Shaping a minibinder against a Vibrio chemotaxis protein

The target is a methyl-accepting chemotaxis protein from Vibrio, one of the receptors that help bacteria steer through chemical gradients. The site is a long helical surface, rich in hydrophobic side chains and dotted with polar and charged ones.

Target sequence, possibly one domain of the protein: IARLESDVQNISSSLEVIQDIAEQTNLLALNAAIEAARAGDQGRGFAVVADEVRKLASRTQDSTGDIHKMIEQLKSGSDAAVRAMVSSQARGEATVEEARAASVALQDIQAAIANIMDMNTLIATATEEQSQVGQEISQRVEVISQQSS

Starting binder, 92 residues: SKKLKKKLKKLKKALAELYEFLGFDPDGKPVKGGKLPKEVKKKQKKRVKAGMSPQEIVDLFPADVEEAASEKIEAFEEAWDEVIEELREILS

The two are predicted to dock like this:
Amino acid sequence: IARLESDVQNISSSLEVIQDIAEQTNLLALNAAIEAARAGDQGRGFAVVADEVRKLASRTQDSTGDIHKMIEQLKSGSDAAVRAMVSSQARGEATVEEARAASVALQDIQAAIANIMDMNTLIATATEEQSQVGQEISQRVEVISQQSS
Amino acid sequence: SKKLKKKLKKLKKALAELYEFLGFDPDGKPVKGGKLPKEVKKKQKKRVKAGMSPQEIVDLFPADVEEAASEKIEAFEEAWDEVIEELREILS
């Protein structure tokens, strides 16, 4: 970004020099036309040259304008790209944080599943013990029933 | 860029040569002492050696100025086009 900003500044500085040259060319044409007019018949050759320099100056002004537009378009596009990159970075950081939160949640779920498995083992052991106690109670009920008789 | 700076230097030289040819200092003011461009003097000298009359030489002065100026204008135009081309390449 700093390098891009430096490059834009360098190009703008160069364009400023070019614009100055175009202005100097235009002034040369004007000054030449004035001196040709003062010289009368002796200035006819210079009058033709002054007109040719004027046409050249006009062309240089047009070319400079076109380049200026290109620079403004480049600057606008560069600014838009920077803004998009900053936005994309912020979204990426948010996505990474969401992924971290999901990972922690999955770890908690894994721990809960492990606890459930431990409880199922304890339940299985307790169920077996209840079955043994139930069988013992059943045997005692049978004995009691036989004694009444 | 280094390439652009070189082309800009050539362009400045071409403009300075146009100023000098037309008899102006870099500030755009007429140079005191109004000397003929060297290129026009050279043509006049050739015509004297060829035996052309003074009036014939004077009559050709506007054309001599136009022809000599054509080289300077073309040099400036070429240098200008090179600078613009280089800028367009950098910006593309």

The binder meets the site with its first helix, the following loop and its third helix. All structures and outcomes here are computed, not measured. Each round alters the incumbent, the best design so far, and is compared with it. Residues belong to the binder unless marked as the target's.

Round one tries Pro62Ala in the third helix, where the proline grazes target Gly45. The change is predicted to destabilize the complex and is dropped. The variant cannot be placed reliably on the target, and so light a contact does not explain why.

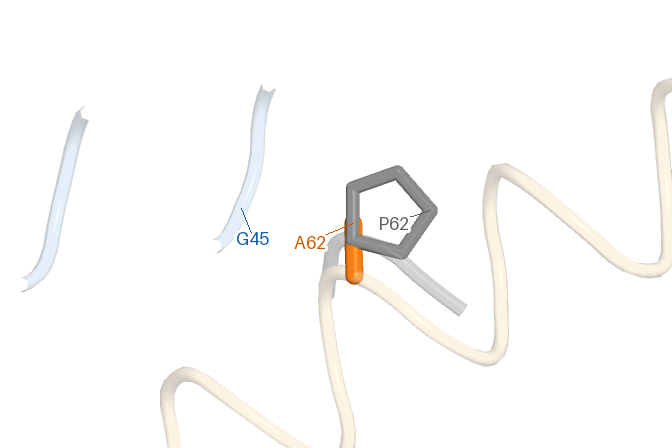
Pro62Ala near target Gly45, with the old side chain gray, the new one orange and the target's residues blue. These views use one predicted model apiece and draw its polar contacts as dashes; the text follows the consensus of the predictions, so the two can differ.

Round two makes Tyr19Trp in the first helix. The tyrosine hydrogen-bonds to the backbone of target Gln24 and leans on target Leu28. The variant is inferior by the score and is discarded. Its binding position is uncertain, but tryptophan lacks the hydroxyl that probably makes that bond.

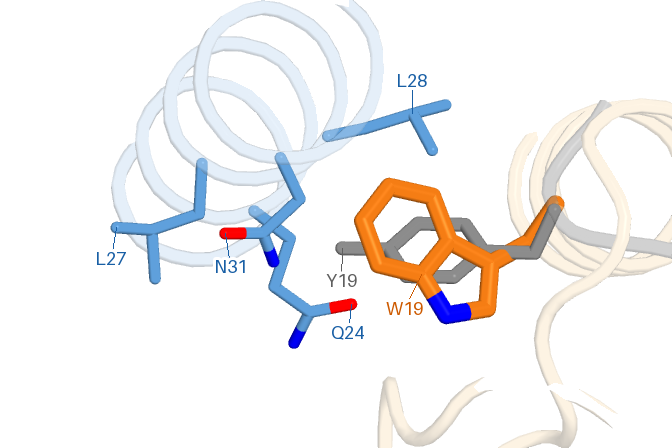
Tyr19Trp, overlaid on the incumbent's pose, with target Gln24, Leu27, Leu28 and Asn31.

Round three pairs Phe21Tyr with Leu87Lys. Phe21 has no consistent target contact, while Leu87, in the third helix, rests against target Ile18 and Ile67. The pair is predicted to bind worse, so the incumbent stays. No dependable arrangement emerges. A charge between two isoleucines is the likelier problem, though neither change is tested alone.

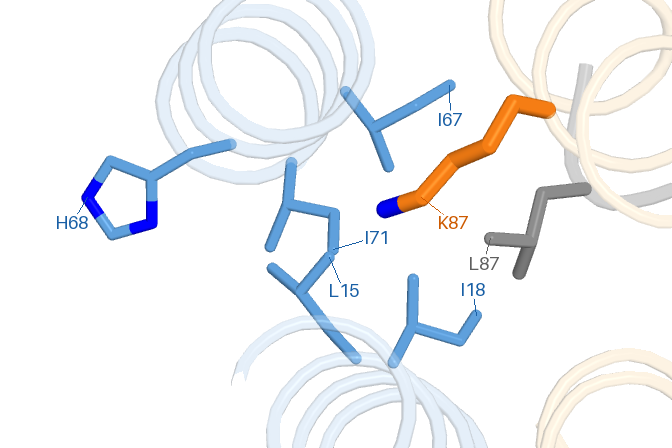
Leu87Lys, overlaid on the incumbent's pose, with target Ile18, Ile67 and Ile71.

Round four brings Leu8Ile and Ile90Leu, near opposite ends of the chain. Leu8 touches target Ile18, and Ile90 touches target Ile11. Together they are predicted to stabilize the complex, and both are kept. Ile8 adds target Ser14 to its contacts, while Leu90 only brushes target Ile11. The different branching may fit better, but the credit cannot be divided.

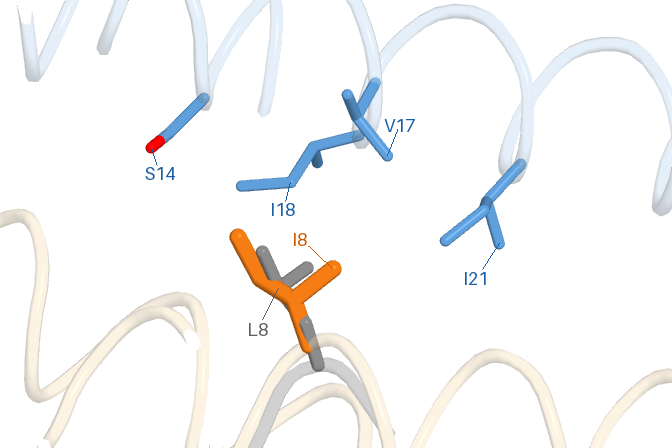
Leu8Ile with target Ser14, Val17, Ile18 and Ile21.

Round five combines Tyr19Ile and Phe24Asp. Tyr19 holds target Gln24 and Leu28, and the loop's Phe24 lies across target Leu28, Asn31, Ala32 and Glu35. This design is inferior by the score and is set aside. Its placement is unresolved. Isoleucine cannot make the tyrosine's hydrogen bond, and aspartate would trade a broad ring for a negative charge near target Glu35, so either could hurt.

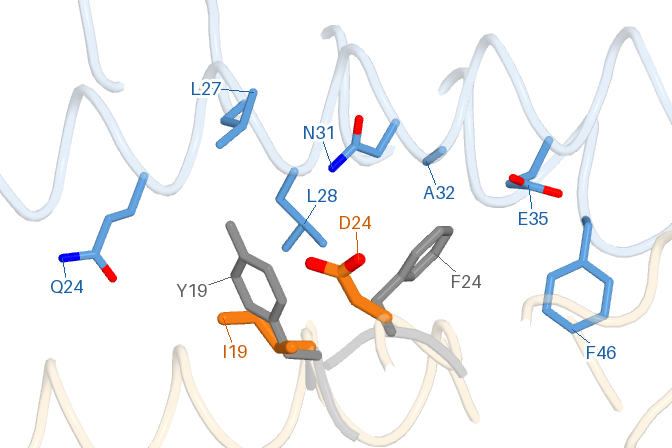
Phe24Asp and Tyr19Ile with target Gln24, Leu28, Asn31, Ala32 and Glu35.

Round six tries Ile73Phe and Leu91Ile in the third helix. Ile73 meets target Val53, and Leu91 nestles among target Ile11, Ile67, Met70 and Ile71. The variant is predicted to bind worse and is dropped. With no trustworthy structure, one can only infer that shape matters at one or both positions, since both stay hydrophobic.

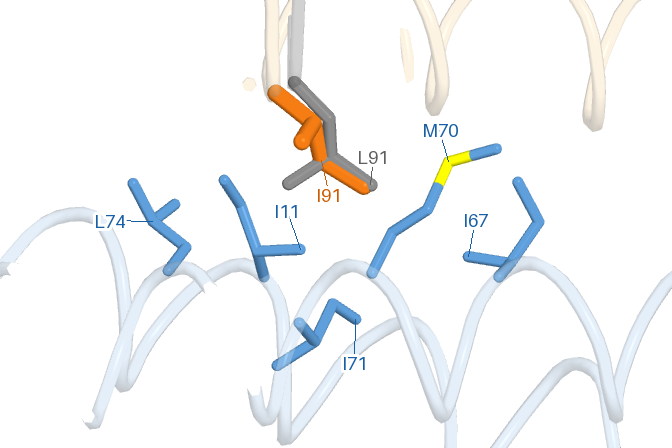
Leu91Ile with target Ile11, Ile67, Met70, Ile71 and Leu74.

Round seven makes Ile8Leu and Ile84Glu. Ile8 contacts target Ser14 and Ile18, while Ile84, in the third helix, contacts target Ser63. The pair is predicted to destabilize the complex severely, and the incumbent stands. The docking is uncertain. Since the starting design accommodates Leu8, suspicion falls on burying glutamate's charge.

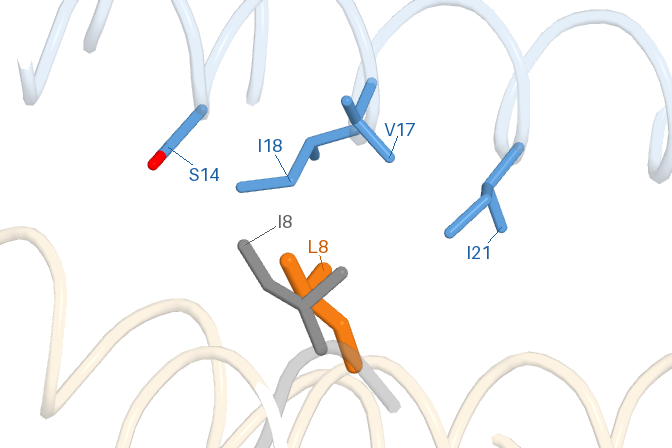
Ile8Leu, overlaid on the incumbent's pose, with target Ser14, Val17 and Ile18.

Round eight joins Phe24Asp with Phe76Ser. Phe24 covers its patch around target Leu28, and the third helix's Phe76 spans target Ile21, Thr25, Leu56 and Thr60. The result is far inferior by the score and is discarded. No binding mode is clear. Replacing two large rings with small polar groups probably removes much of the hydrophobic contact.

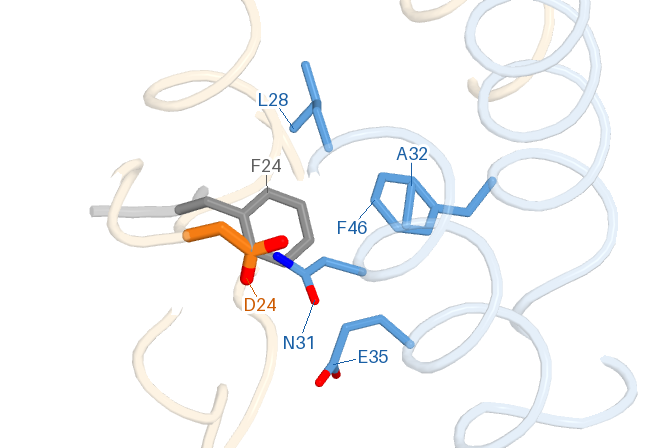
Phe24Asp, overlaid on the incumbent's pose, with target Leu28, Asn31, Ala32 and Glu35.

Round nine tries Val58Glu, at a third-helix position with no lasting target contact. The variant is predicted to bind better and becomes the incumbent. Glu58 also stays clear of the target, so contacts do not explain the gain. Glutamate suits helices and solvent better than valine does, which may help the binder's own fold.

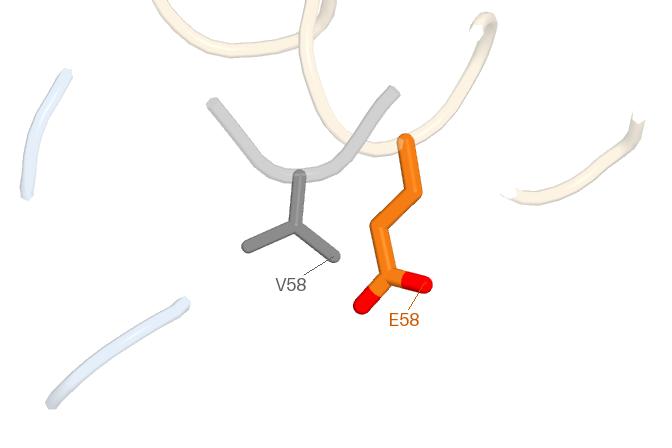
Val58Glu, with no target residue close enough to be drawn.

Round ten pairs Leu22Ser with Val65Asn. Leu22, in the first helix, presses against target Leu28 and Phe46, and Val65, in the third, sits over target Gly45. The changes are predicted to destabilize the complex greatly, and neither is kept. Ser22 hardly reaches the leucine's partners, and Asn65 loses steady contact. The binder shifts, bringing Phe61 onto target Phe46 but breaking Gly28's backbone hydrogen bond to target Asn31. Polar side chains seem poorly suited to this greasy patch.

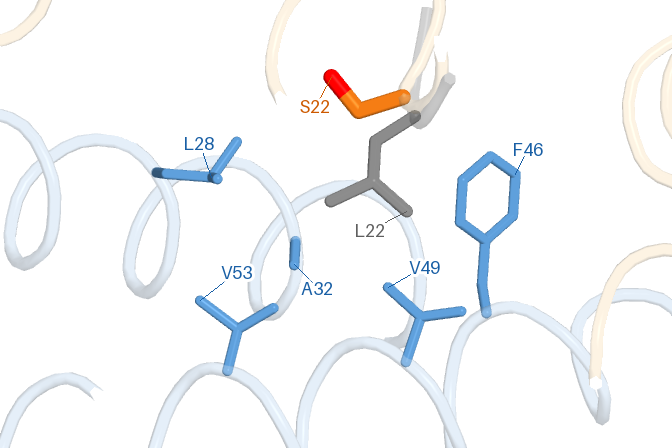
Leu22Ser with target Leu28, Ala32, Phe46 and Val49.

Round eleven makes Leu4Pro and Val65Ile. Leu4, early in the first helix, touches target Ser14, and Val65 touches target Gly45. The design is superior by the score and takes over as incumbent. Pro4 only skims target Ser14, while Ile65 reaches both target Gly45 and Phe46. Farther along, Ile84 gains target Ile67, and Arg88 gains target Met70 and a salt bridge to target Asp66. Isoleucine's extra carbon plausibly helps, though it is not tested alone.

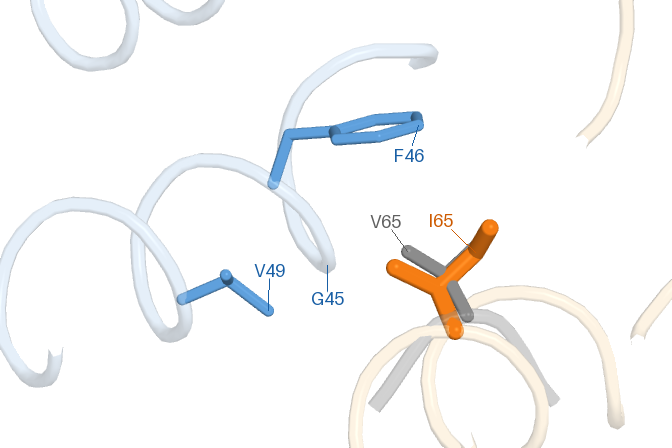
Val65Ile with target Gly45, Phe46 and Val49.

Round twelve combines Tyr19Trp with Leu90Tyr. Tyr19 still holds target Gln24 and Leu28, and Leu90 lies against target Ile11. The pair is predicted to bind much worse and is dropped. Its position on the target is unclear. Trp19 already fared poorly alone, and the bulkier Tyr90 may add to the cost.

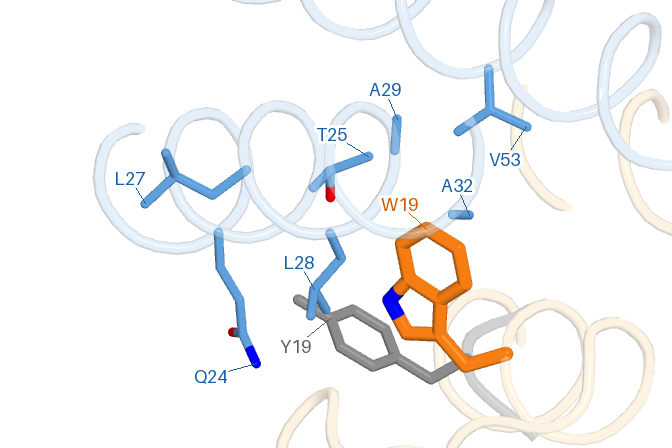
Tyr19Trp with target Gln24, Thr25, Leu27 and Leu28.

Round thirteen brings Ser70Ala and Trp80Leu in the third helix. Ser70 has no regular target contact, while Trp80 reaches target Ile18, Thr60 and Ser63. The changes are predicted to stabilize the complex, and both carry forward. Ala70 stays off the target, and Leu80 retains only target Thr60. Nearby, Asp81 regains a salt bridge to target Arg59, Ile73 moves from target Val53 to Leu56, and Leu87 from target Ile18 to Ile11. Smaller leucine may let the helix settle, or alanine may steady it.

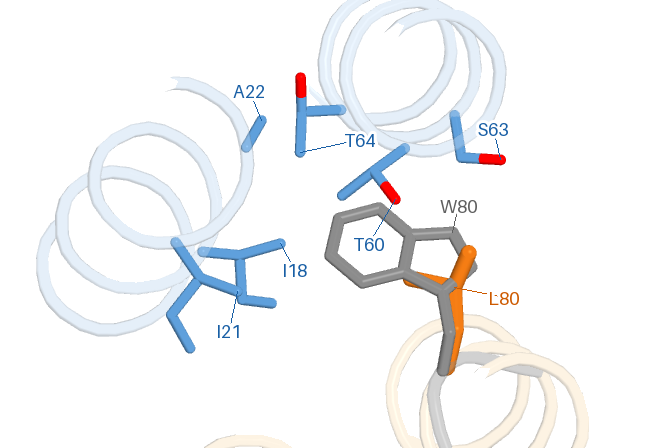
Trp80Leu with target Ile18, Thr60 and Ser63.

Round fourteen tries Ala16Leu and Pro62Ala. Ala16, in the first helix, has no steady partner on the target, and Pro62 grazes target Gly45. The variant is about level by the score, so the incumbent stays. Leu16 finds no partner either, and Ala62 touches target Arg44. Asp59 forms a salt bridge with that arginine, but Glu58 nears the like-charged target Asp41, perhaps offsetting it. Given round one, the effect of Ala62 seems to depend on the surrounding design.

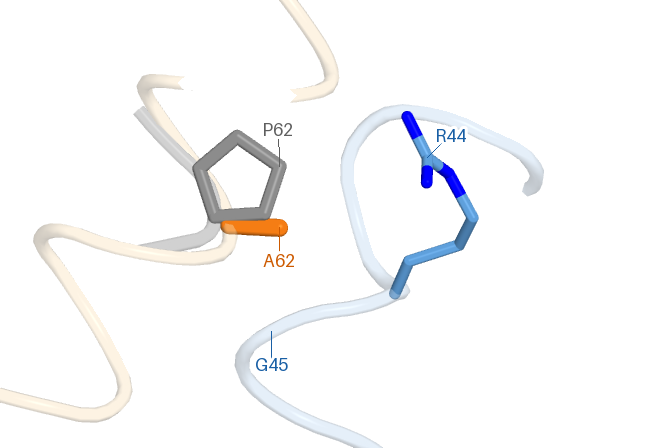
Pro62Ala with target Arg44 and Gly45.

Round fifteen makes Pro4Leu and Pro30Lys. Pro4 skims target Ser14, and the loop's Pro30 rests on target Glu35. Predicted binding is essentially unchanged, and neither is kept. Leu4 meets target Ser14 more fully, and Lys30 touches target Glu35 without forming a salt bridge. Meanwhile Ile8 loses target Ile18, and Leu87 loses target Ile11. Neither proline looks essential, although opposing effects could cancel.

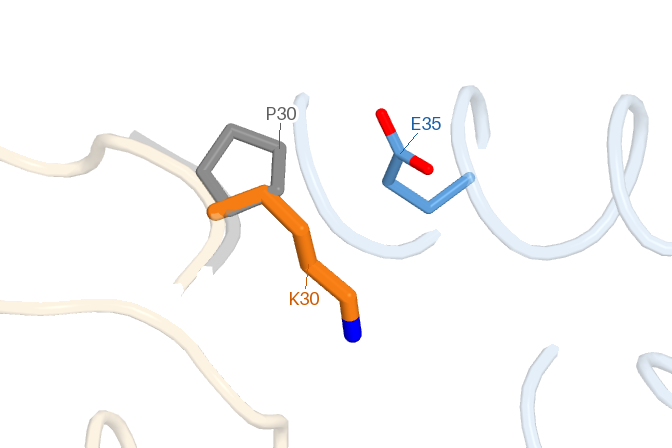
Pro30Lys with target Glu35.

The best design comes from round thirteen, carrying Leu4Pro, Leu8Ile, Val58Glu, Val65Ile, Ser70Ala, Trp80Leu and Ile90Leu. It is predicted to bind far better than the start, and its interface is modelled with confidence.

Final binder: SKKPKKKIKKLKKALAELYEFLGFDPDGKPVKGGKLPKEVKKKQKKRVKAGMSPQEIEDLFPADIEEAAAEKIEAFEEALDEVIEELRELLS

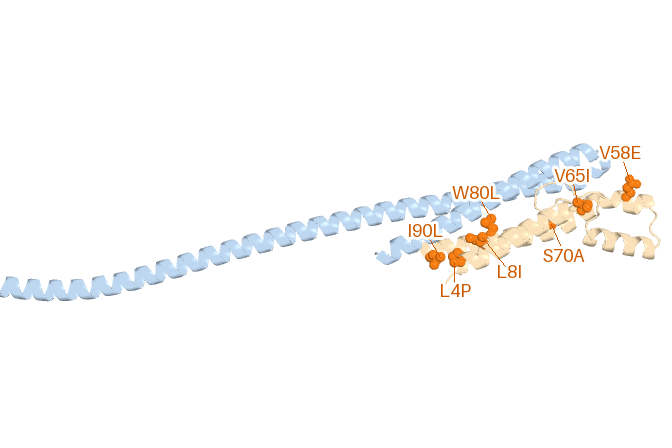
The final complex, with the target pale blue, the binder pale orange and side chains that differ from the start as orange spheres.

For this target, the predictions favor a long, well-fitted hydrophobic face. Aliphatic side chains at binder positions 8, 84, 87, 90 and 91 cover the region around target Ile11, Ile18 and Ile67. Phe76 and Ile73 meet target Leu56, with leucine sufficient at position 80. Leu22, Phe24 and Ile65 cover the patch around target Leu28 and Phe46.

The favored polar contacts are specific. Tyr19 hydrogen-bonds to the backbone of target Gln24, and Gly28 to target Asn31. Glu77 and Asp81 pair with target Arg59, and Arg88 with target Asp66, while glutamate suits position 58, away from the interface.

The predictions argue against replacing Tyr19. With less certainty, since these changes came in pairs, they also disfavor charges at binder positions 24, 84 and 87, small polar residues at 22, 65 and 76, and aromatic bulk at 73 and 90.